Client: A phenylalanine stands out on this target, a GntR family transcriptional regulator from Micrococcaceae, lying on a strand right under a helix of my 65-residue minibinder.

The target reads: MVPPAITTVPSSMTAPPGWPVTRRPRLANGAPVSVDESWLPPHLLPDLLSSDLTGSLYRALGAAGHPVEQAEQTVEAAAASVETAALLGIAPGAPVLLFKRRSFTGTEEPGTPIEYAISTYRSDRYQVSMRLALG

The starting binder reads: GESKHVEIKAKPSSEEEMEETARKVAEAVRKNGKATVSIRRDPGMSPEMLFNLPLLILEALQKLQ

Predicted structure:
Amino acid sequence: MVPPAITTVPSSMTAPPGWPVTRRPRLANGAPVSVDESWLPPHLLPDLLSSDLTGSLYRALGAAGHPVEQAEQTVEAAAASVETAALLGIAPGAPVLLFKRRSFTGTEEPGTPIEYAISTYRSDRYQVSMRLALG
Amino acid sequence: GESKHVEIKAKPSSEEEMEETARKVAEAVRKNGKATVSIRRDPGMSPEMLFNLPLLILEALQKLQ
Repeated sequence: MVPPAITTVPSSMTAPPGWPVTRRPRLANGAPVSVDESWLPPHLLPDLLSSDLTGSLYRALGAAGHPVEQAEQTVEAAAASVETAALLGIAPGAPVLLFKRRSFTGTEEPGTPIEYAISTYRSDRYQVSMRLALG
Repeated sequence: GESKHVEIKAKPSSEEEMEETARKVAEAVRKNGKATVSIRRDPGMSPEMLFNLPLLILEALQKLQ
């Protein structure tokens, strides 16, 4: 189990207080290509932990009555932090793409938050990862 | 674009429209260093397509050189 770690995000992309975080590297051919962090509502966590969270998190949320209906995704170029670089096996300061996402259930504006996520992708292995993910 | 925050709103209803959205985001990121896309899910799209958006954006960025 990965302990809660990340608390600093831009103010417009801040996870709600008290939400536990999961953090996992994503692999292609045995090498990390991204680090994904996801904050989920604590009241849904028991149901989500009993399901397959790999690639089907949103299906599990829908089955629990909380379909993802809206999302806001921010993408920016950044330099790898020391922690992120270690997890990816790259040099600190190496170029990465930072994807920050807020996901919402409900069709109203604003929707009800259901996930906050940060995915950090190393840029030099992107092409290999795309083939594996799409194929 | 150092301080400019580009925001793109989309409600893609097909994989092709999601790919078009990804291209727009990639162009904005290349031009401005940052972009935000706000997506409403069309009921005909699987929620898992949101997992694919970062990969589509990365692919589009690679094609822009």

Consultant: That is target F99. The binder's second helix covers it, while the binder's second strand pairs with the target strand running from E69 to A77. Every structure and outcome here comes from computation, with no assay behind it. Each mutant carries swaps in the binder and is compared with the parent, the best design so far.

Client: What about L50W/P54S/Q62Y? On that helix, L50 touches target Y58 and A71, P54 touches target F99 and Y121, and Q62 meets target Y126 and Q127.

Consultant: It ranks far lower, with no reliable pose. Three contact points change together, so none can be singled out.

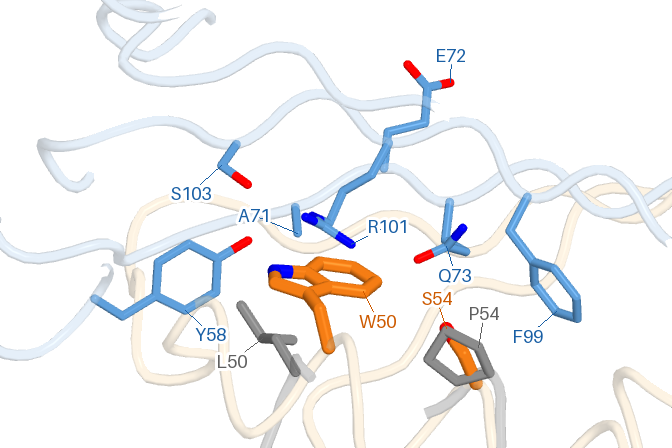
L50W and P54S overlaid on the parent's pose near target Y58, A71 and F99, with old side chains gray, new ones orange and target residues blue. Dashes in these pictures mark polar contacts in a single prediction; a bond that most other predictions lack is treated as absent in the text.

Client: And K34P/R41M/P54Y? Besides changing P54, it replaces strand residue K34, which touches target T74 and E76, and loop residue R41, which bonds to target V68 and E69.

Consultant: Predicted binding is much weaker, and the placement is uncertain. The salt bridges to target E76 and E69 become impossible, and proline generally suits strands poorly; any of this could contribute.

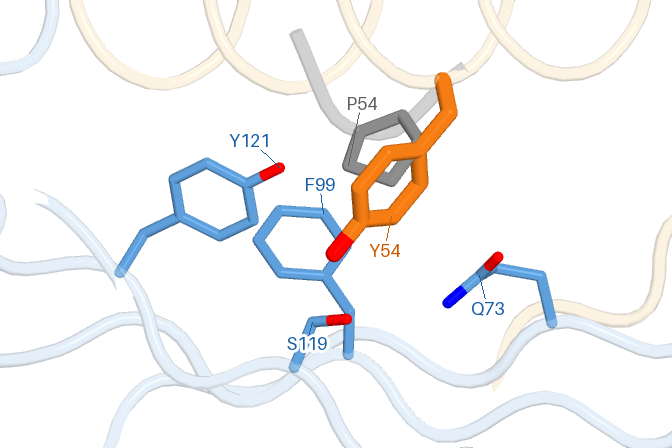
P54Y overlaid on the parent's pose, beside target Q73, F99 and Y121.

Client: How does P54N fare, with only the proline against target F99 and Y121 changed?

Consultant: It scores below the parent and yields no trustworthy pose. Perhaps the neutral amide gains too little to replace the proline's packing.

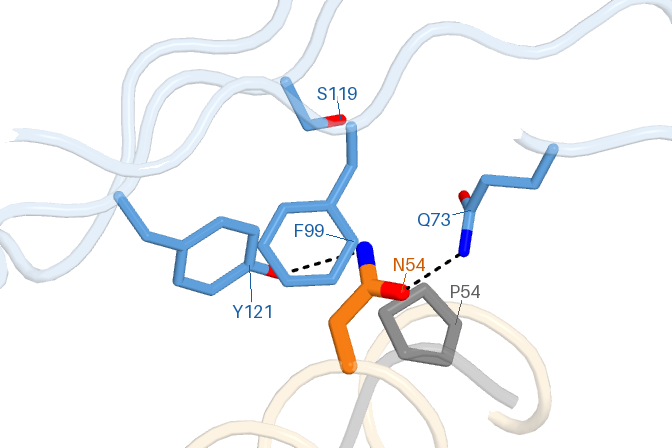
P54N with target Q73, F99 and Y121.

Client: Take R40S/I57A/L58F. R40 bonds to target Q70, T107 and E109; I57 touches target F99; L58 lies against target L97, F99, Y121 and Y126.

Consultant: A large loss of affinity is expected, and the binder cannot be placed reliably. Shortening the arginine and reshaping the hydrophobic face are both plausible causes.

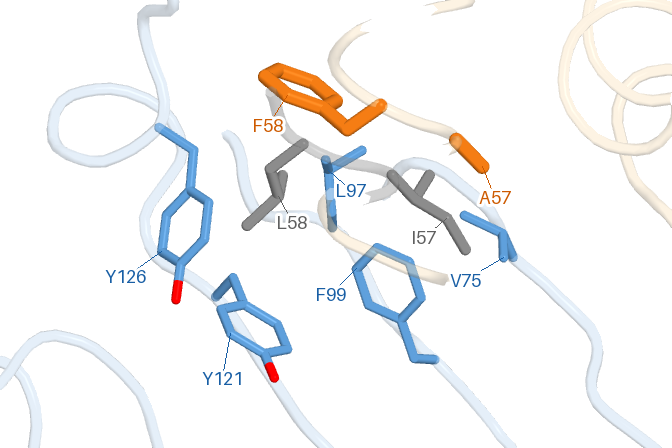
L58F and I57A among target V75, L97, F99 and Y121.

Client: What does A35I do? That strand alanine pairs with target V75 through its backbone.

Consultant: The mutant ranks lower, its pose in doubt. Isoleucine can make the same backbone bond, so I suspect there is little room for its side chain.

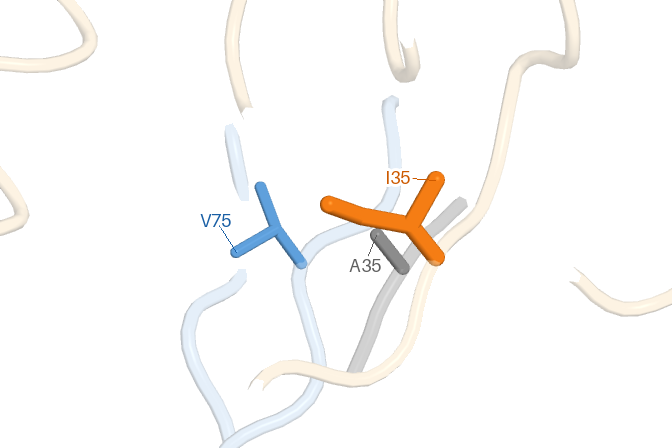
A35I beside target V75.

Client: And next door, T36E? The threonine touches target E72 and hydrogen-bonds to target T74.

Consultant: That is predicted to destabilize the complex, and no dependable pose emerges. Glutamate gives up the hydroxyl and may be repelled by target E72.

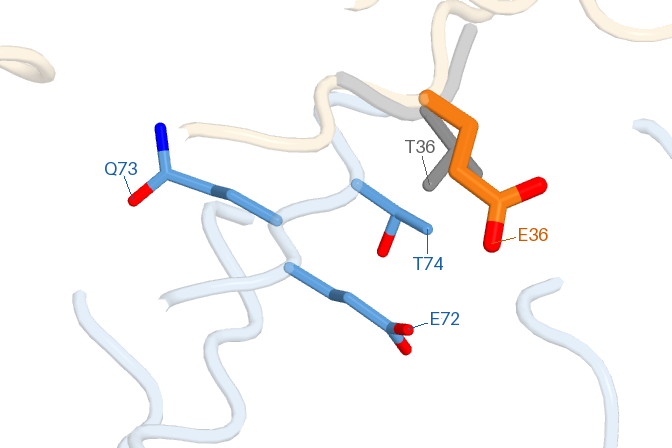
T36E across from target E72, Q73 and T74.

Client: Suppose K34F/R40S/R41A replaces the residues that form salt bridges with target E76, E109 and E69, respectively.

Consultant: It scores far below the parent, without a credible pose. Removing positive charges along an acidic edge is a likely reason, though their shares are unknown.

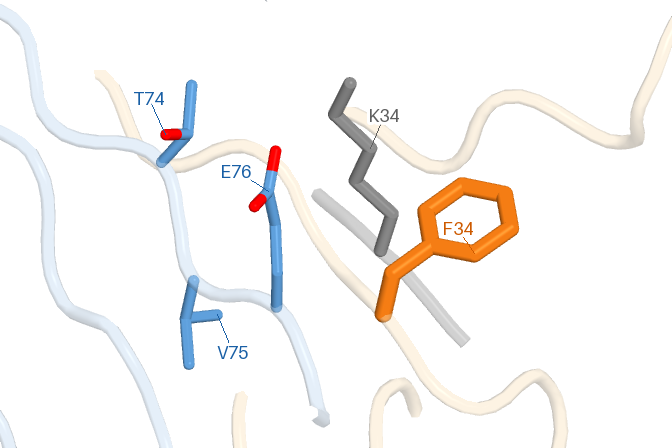
K34F near target T74, V75 and E76.

Client: What about P54Y alone, at the contact with target F99 and Y121?

Consultant: It is predicted to bind much more weakly, with no settled placement. A tyrosine ring is probably too bulky for the space the proline fills.

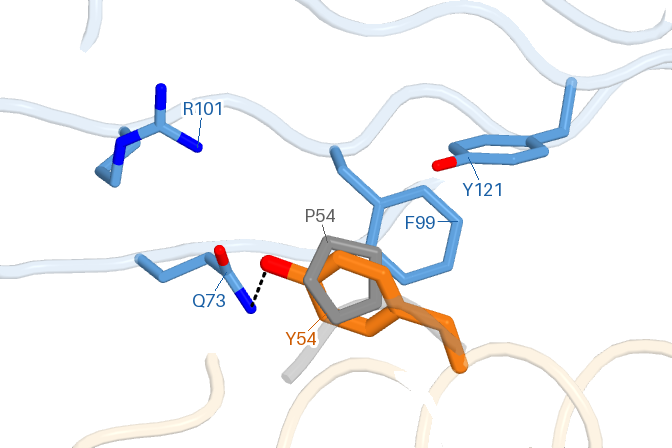
P54Y among target Q73, F99, R101 and Y121.

Client: How about L50R, where leucine rests on target Y58 and A71?

Consultant: The ranking falls sharply and the pose is unreliable. I infer that a long, charged side chain sits badly in this hydrophobic spot.

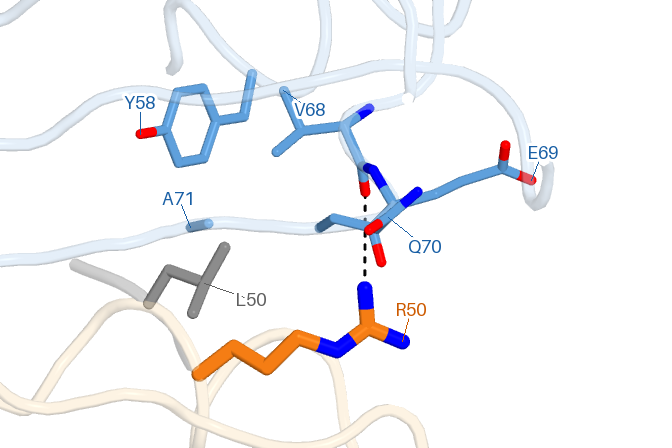
L50R near target Y58, V68 and A71.

Client: And P54E, putting glutamate where proline meets target F99 and Y121?

Consultant: It is expected to reduce affinity. No pose is firm enough to explain why, though this long, flexible side chain may fit poorly.

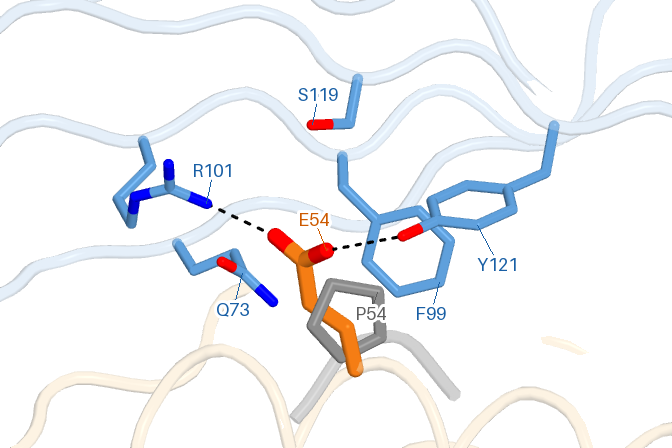
P54E with target Q73, F99, R101 and Y121.

Client: What happens with Q62F, near the helix end, where glutamine touches target Y126 and Q127?

Consultant: It ranks far lower, again without a dependable pose. The spot may be too tight or too polar for a ring, but that is a guess.

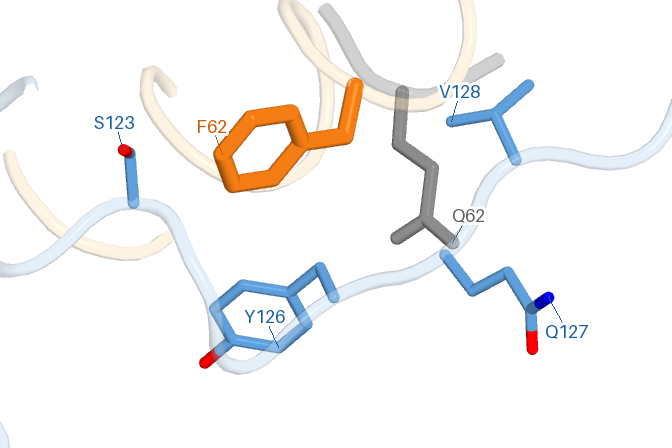
Q62F near target Y126, Q127 and V128.

Client: And P54D, with aspartate replacing the proline on target F99 and Y121?

Consultant: This one is predicted to bind much more tightly and becomes the parent. D54 still touches target F99, and adds a hydrogen bond to target Q73 and a salt bridge to target R101. The pose shifts, so binder L55 leaves target Y121 and binder L58 leaves target L97. Charge and reach both seem to matter, since asparagine has the length without the charge, and glutamate has the charge but is longer.

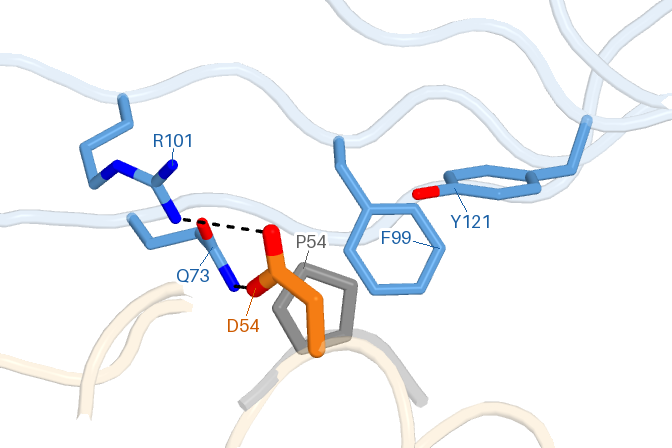
P54D with target Q73, F99, R101 and Y121.

Client: What about M49W? That helix methionine has no lasting contact with the target.

Consultant: It ranks about level, so the parent stays. W49 touches target V68 and E69 and hydrogen-bonds to the V68 backbone. However, binder R41 loses its own bond to that backbone and its salt bridge to target E69, so the gains and losses may cancel.

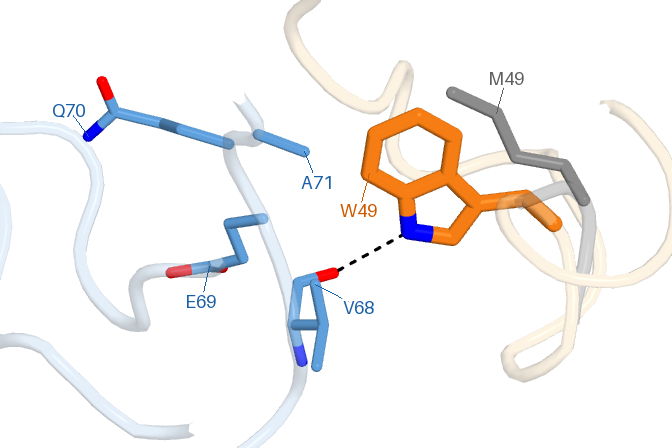
M49W beside target V68, E69 and Q70.

Client: And P47Y, in the loop before the helix, where proline only grazes target Y58?

Consultant: Predicted affinity is essentially unchanged, and the swap is not kept. Y47 lies against target G62 and P67, but this peripheral packing apparently adds little.

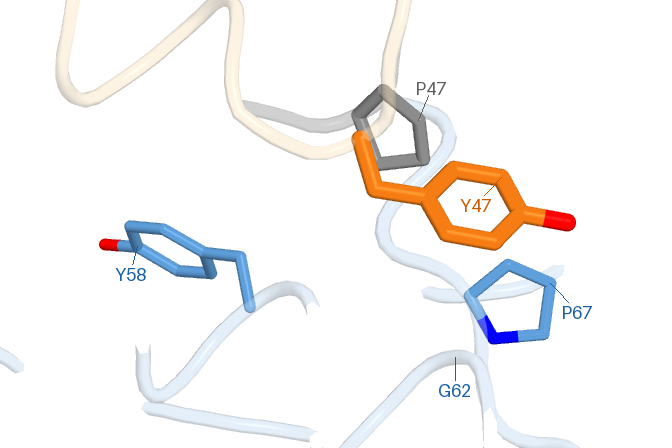
P47Y near target Y58, G62 and P67.

Client: Consider E15I/K34E/E48P. E15 has no stable target contact, K34 touches target T74 and E76, and E48 forms a salt bridge with target R59.

Consultant: It is predicted to destabilize the complex severely, leaving the pose uncertain. An acid facing target E76 and the loss of the partner for target R59 are both suspects.

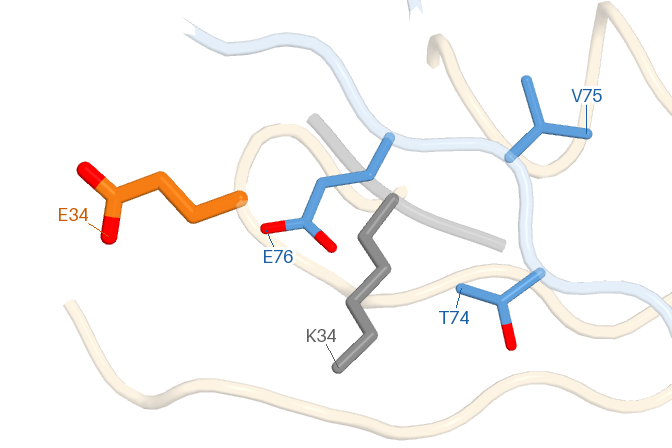
K34E overlaid on the parent's pose, near target T74, V75 and E76.

Client: How does F51D do? In the current pose, that helix phenylalanine leans on target R26.

Consultant: It scores above the parent and takes its place. D51 hydrogen-bonds to target S56, and the backbone of binder L50 gains a bond to target R101. Binder T36 loses its packing on target E72, and L50 its packing on target A71. A small acid probably suits these polar, arginine-bearing surroundings better than a ring.

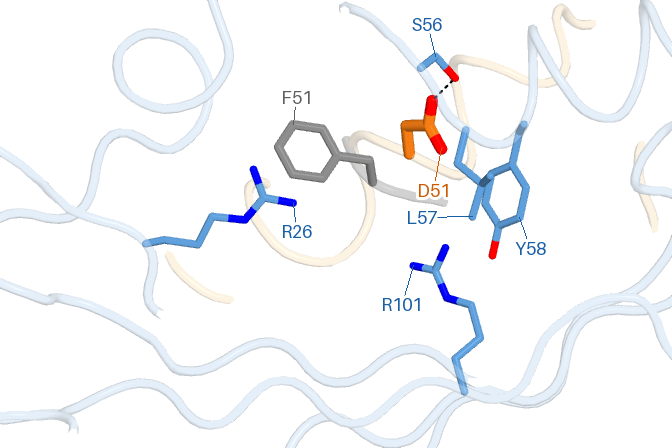
F51D among target R26, S56, Y58 and R101.

Client: What about P47D, where the proline brushes target Y58 and V68?

Consultant: It ranks lower and is dropped. D47 settles against target Y58 and R59, but binder E48 stops packing on R59, binder R41 loses its salt bridge to target E69, and binder V25 leaves target V75. Those losses may outweigh the new contacts.

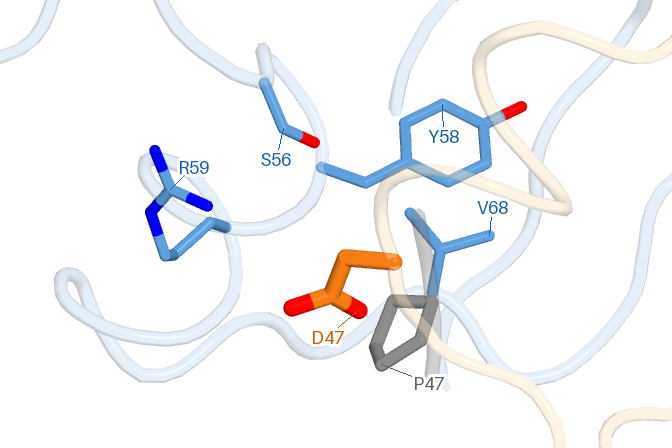
P47D near target S56, Y58, R59 and V68.

Client: And A35Q/T36V/V37S? A35 and V37 pair through their backbones with target V75 and Q73, V37 also packs on Q73, and T36 hydrogen-bonds to target T74.

Consultant: Much weaker binding is predicted, with no reliable placement. Valine lacks threonine's hydroxyl and serine favors strands less than valine does, so the pairing may suffer, but no swap is isolated.

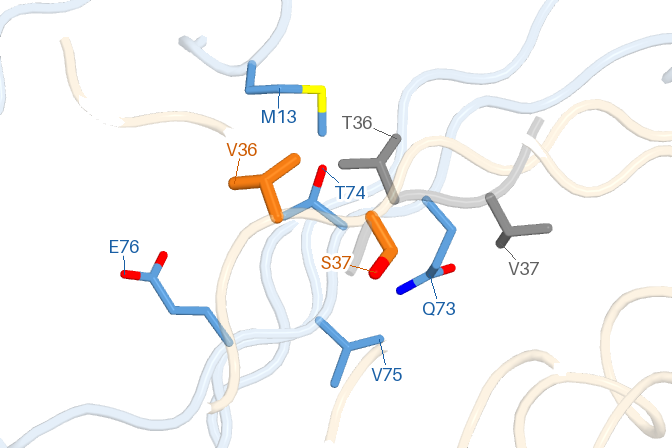
T36V and V37S overlaid on the parent's pose, along target Q73, T74 and V75.

Client: What of E7I/P47D/M49W? E7, on the first strand, and M49 make no lasting target contact, while P47 skims target Y58 and V68.

Consultant: The combination is expected to enhance affinity and becomes the parent. W49 packs on target V68 and E69 and bonds to the V68 backbone, a bond binder R41 gives up. D47 only grazes the target around Y58 and R59, and I7 stays clear. Binder I39 and L50 gain packing on target A71, and L50 trades its backbone bond to target R101 for packing.

P47D alone ranks lower, M49W alone is neutral on an earlier parent, and E7I never appears alone. The swaps may depend on one another, but the contacts do not settle the credit.

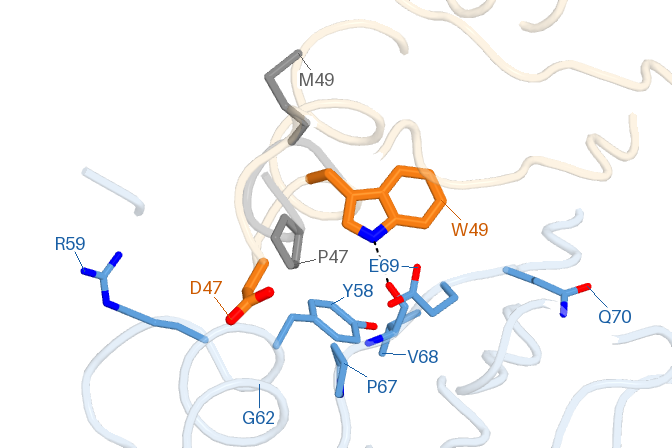
P47D and M49W near target Y58, R59, V68 and E69.

Client: Which design comes out best overall?

Consultant: That one, carrying E7I/P47D/M49W/F51D/P54D. It ranks far higher than the start, and its interface is predicted with confidence.

Its sequence is: GESKHVIIKAKPSSEEEMEETARKVAEAVRKNGKATVSIRRDPGMSDEWLDNLDLLILEALQKLQ

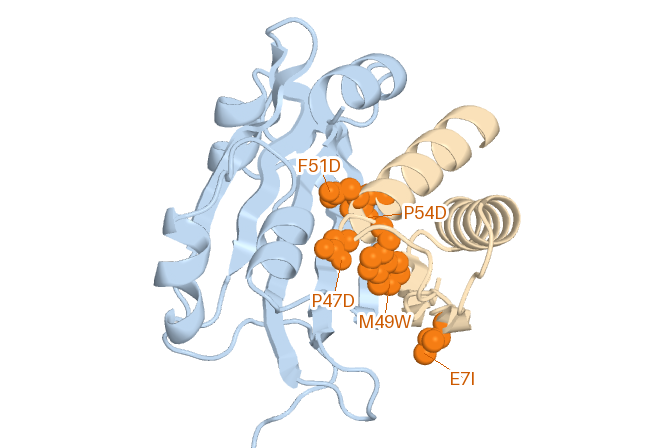
The whole final complex, with the target pale blue, the binder pale orange and side chains that differ from the start as orange spheres.

Client: So what does this target want from a binder?

Consultant: The predictions favor a strand paired with target E69 to A77, with a small residue at binder position 35, threonine at 36 for target T74, and V37 and I39 packing alongside. The best design also keeps K34, R40 and R41 along that acidic edge and E48 opposite target R59, though these change only in combinations.

On the helix, they favor aspartate at 54 for target Q73 and R101, the largest gain, and aspartate at 51 for target S56. Around these go hydrophobic side chains: L50 on target Y58 and A71, and I57 and L58 on target F99. Tryptophan at 49 helps, if at all, only in context.

They disfavor tyrosine, asparagine or glutamate at 54, arginine at 50, isoleucine at 35, glutamate at 36, phenylalanine in place of Q62, and aspartate at 47 on its own.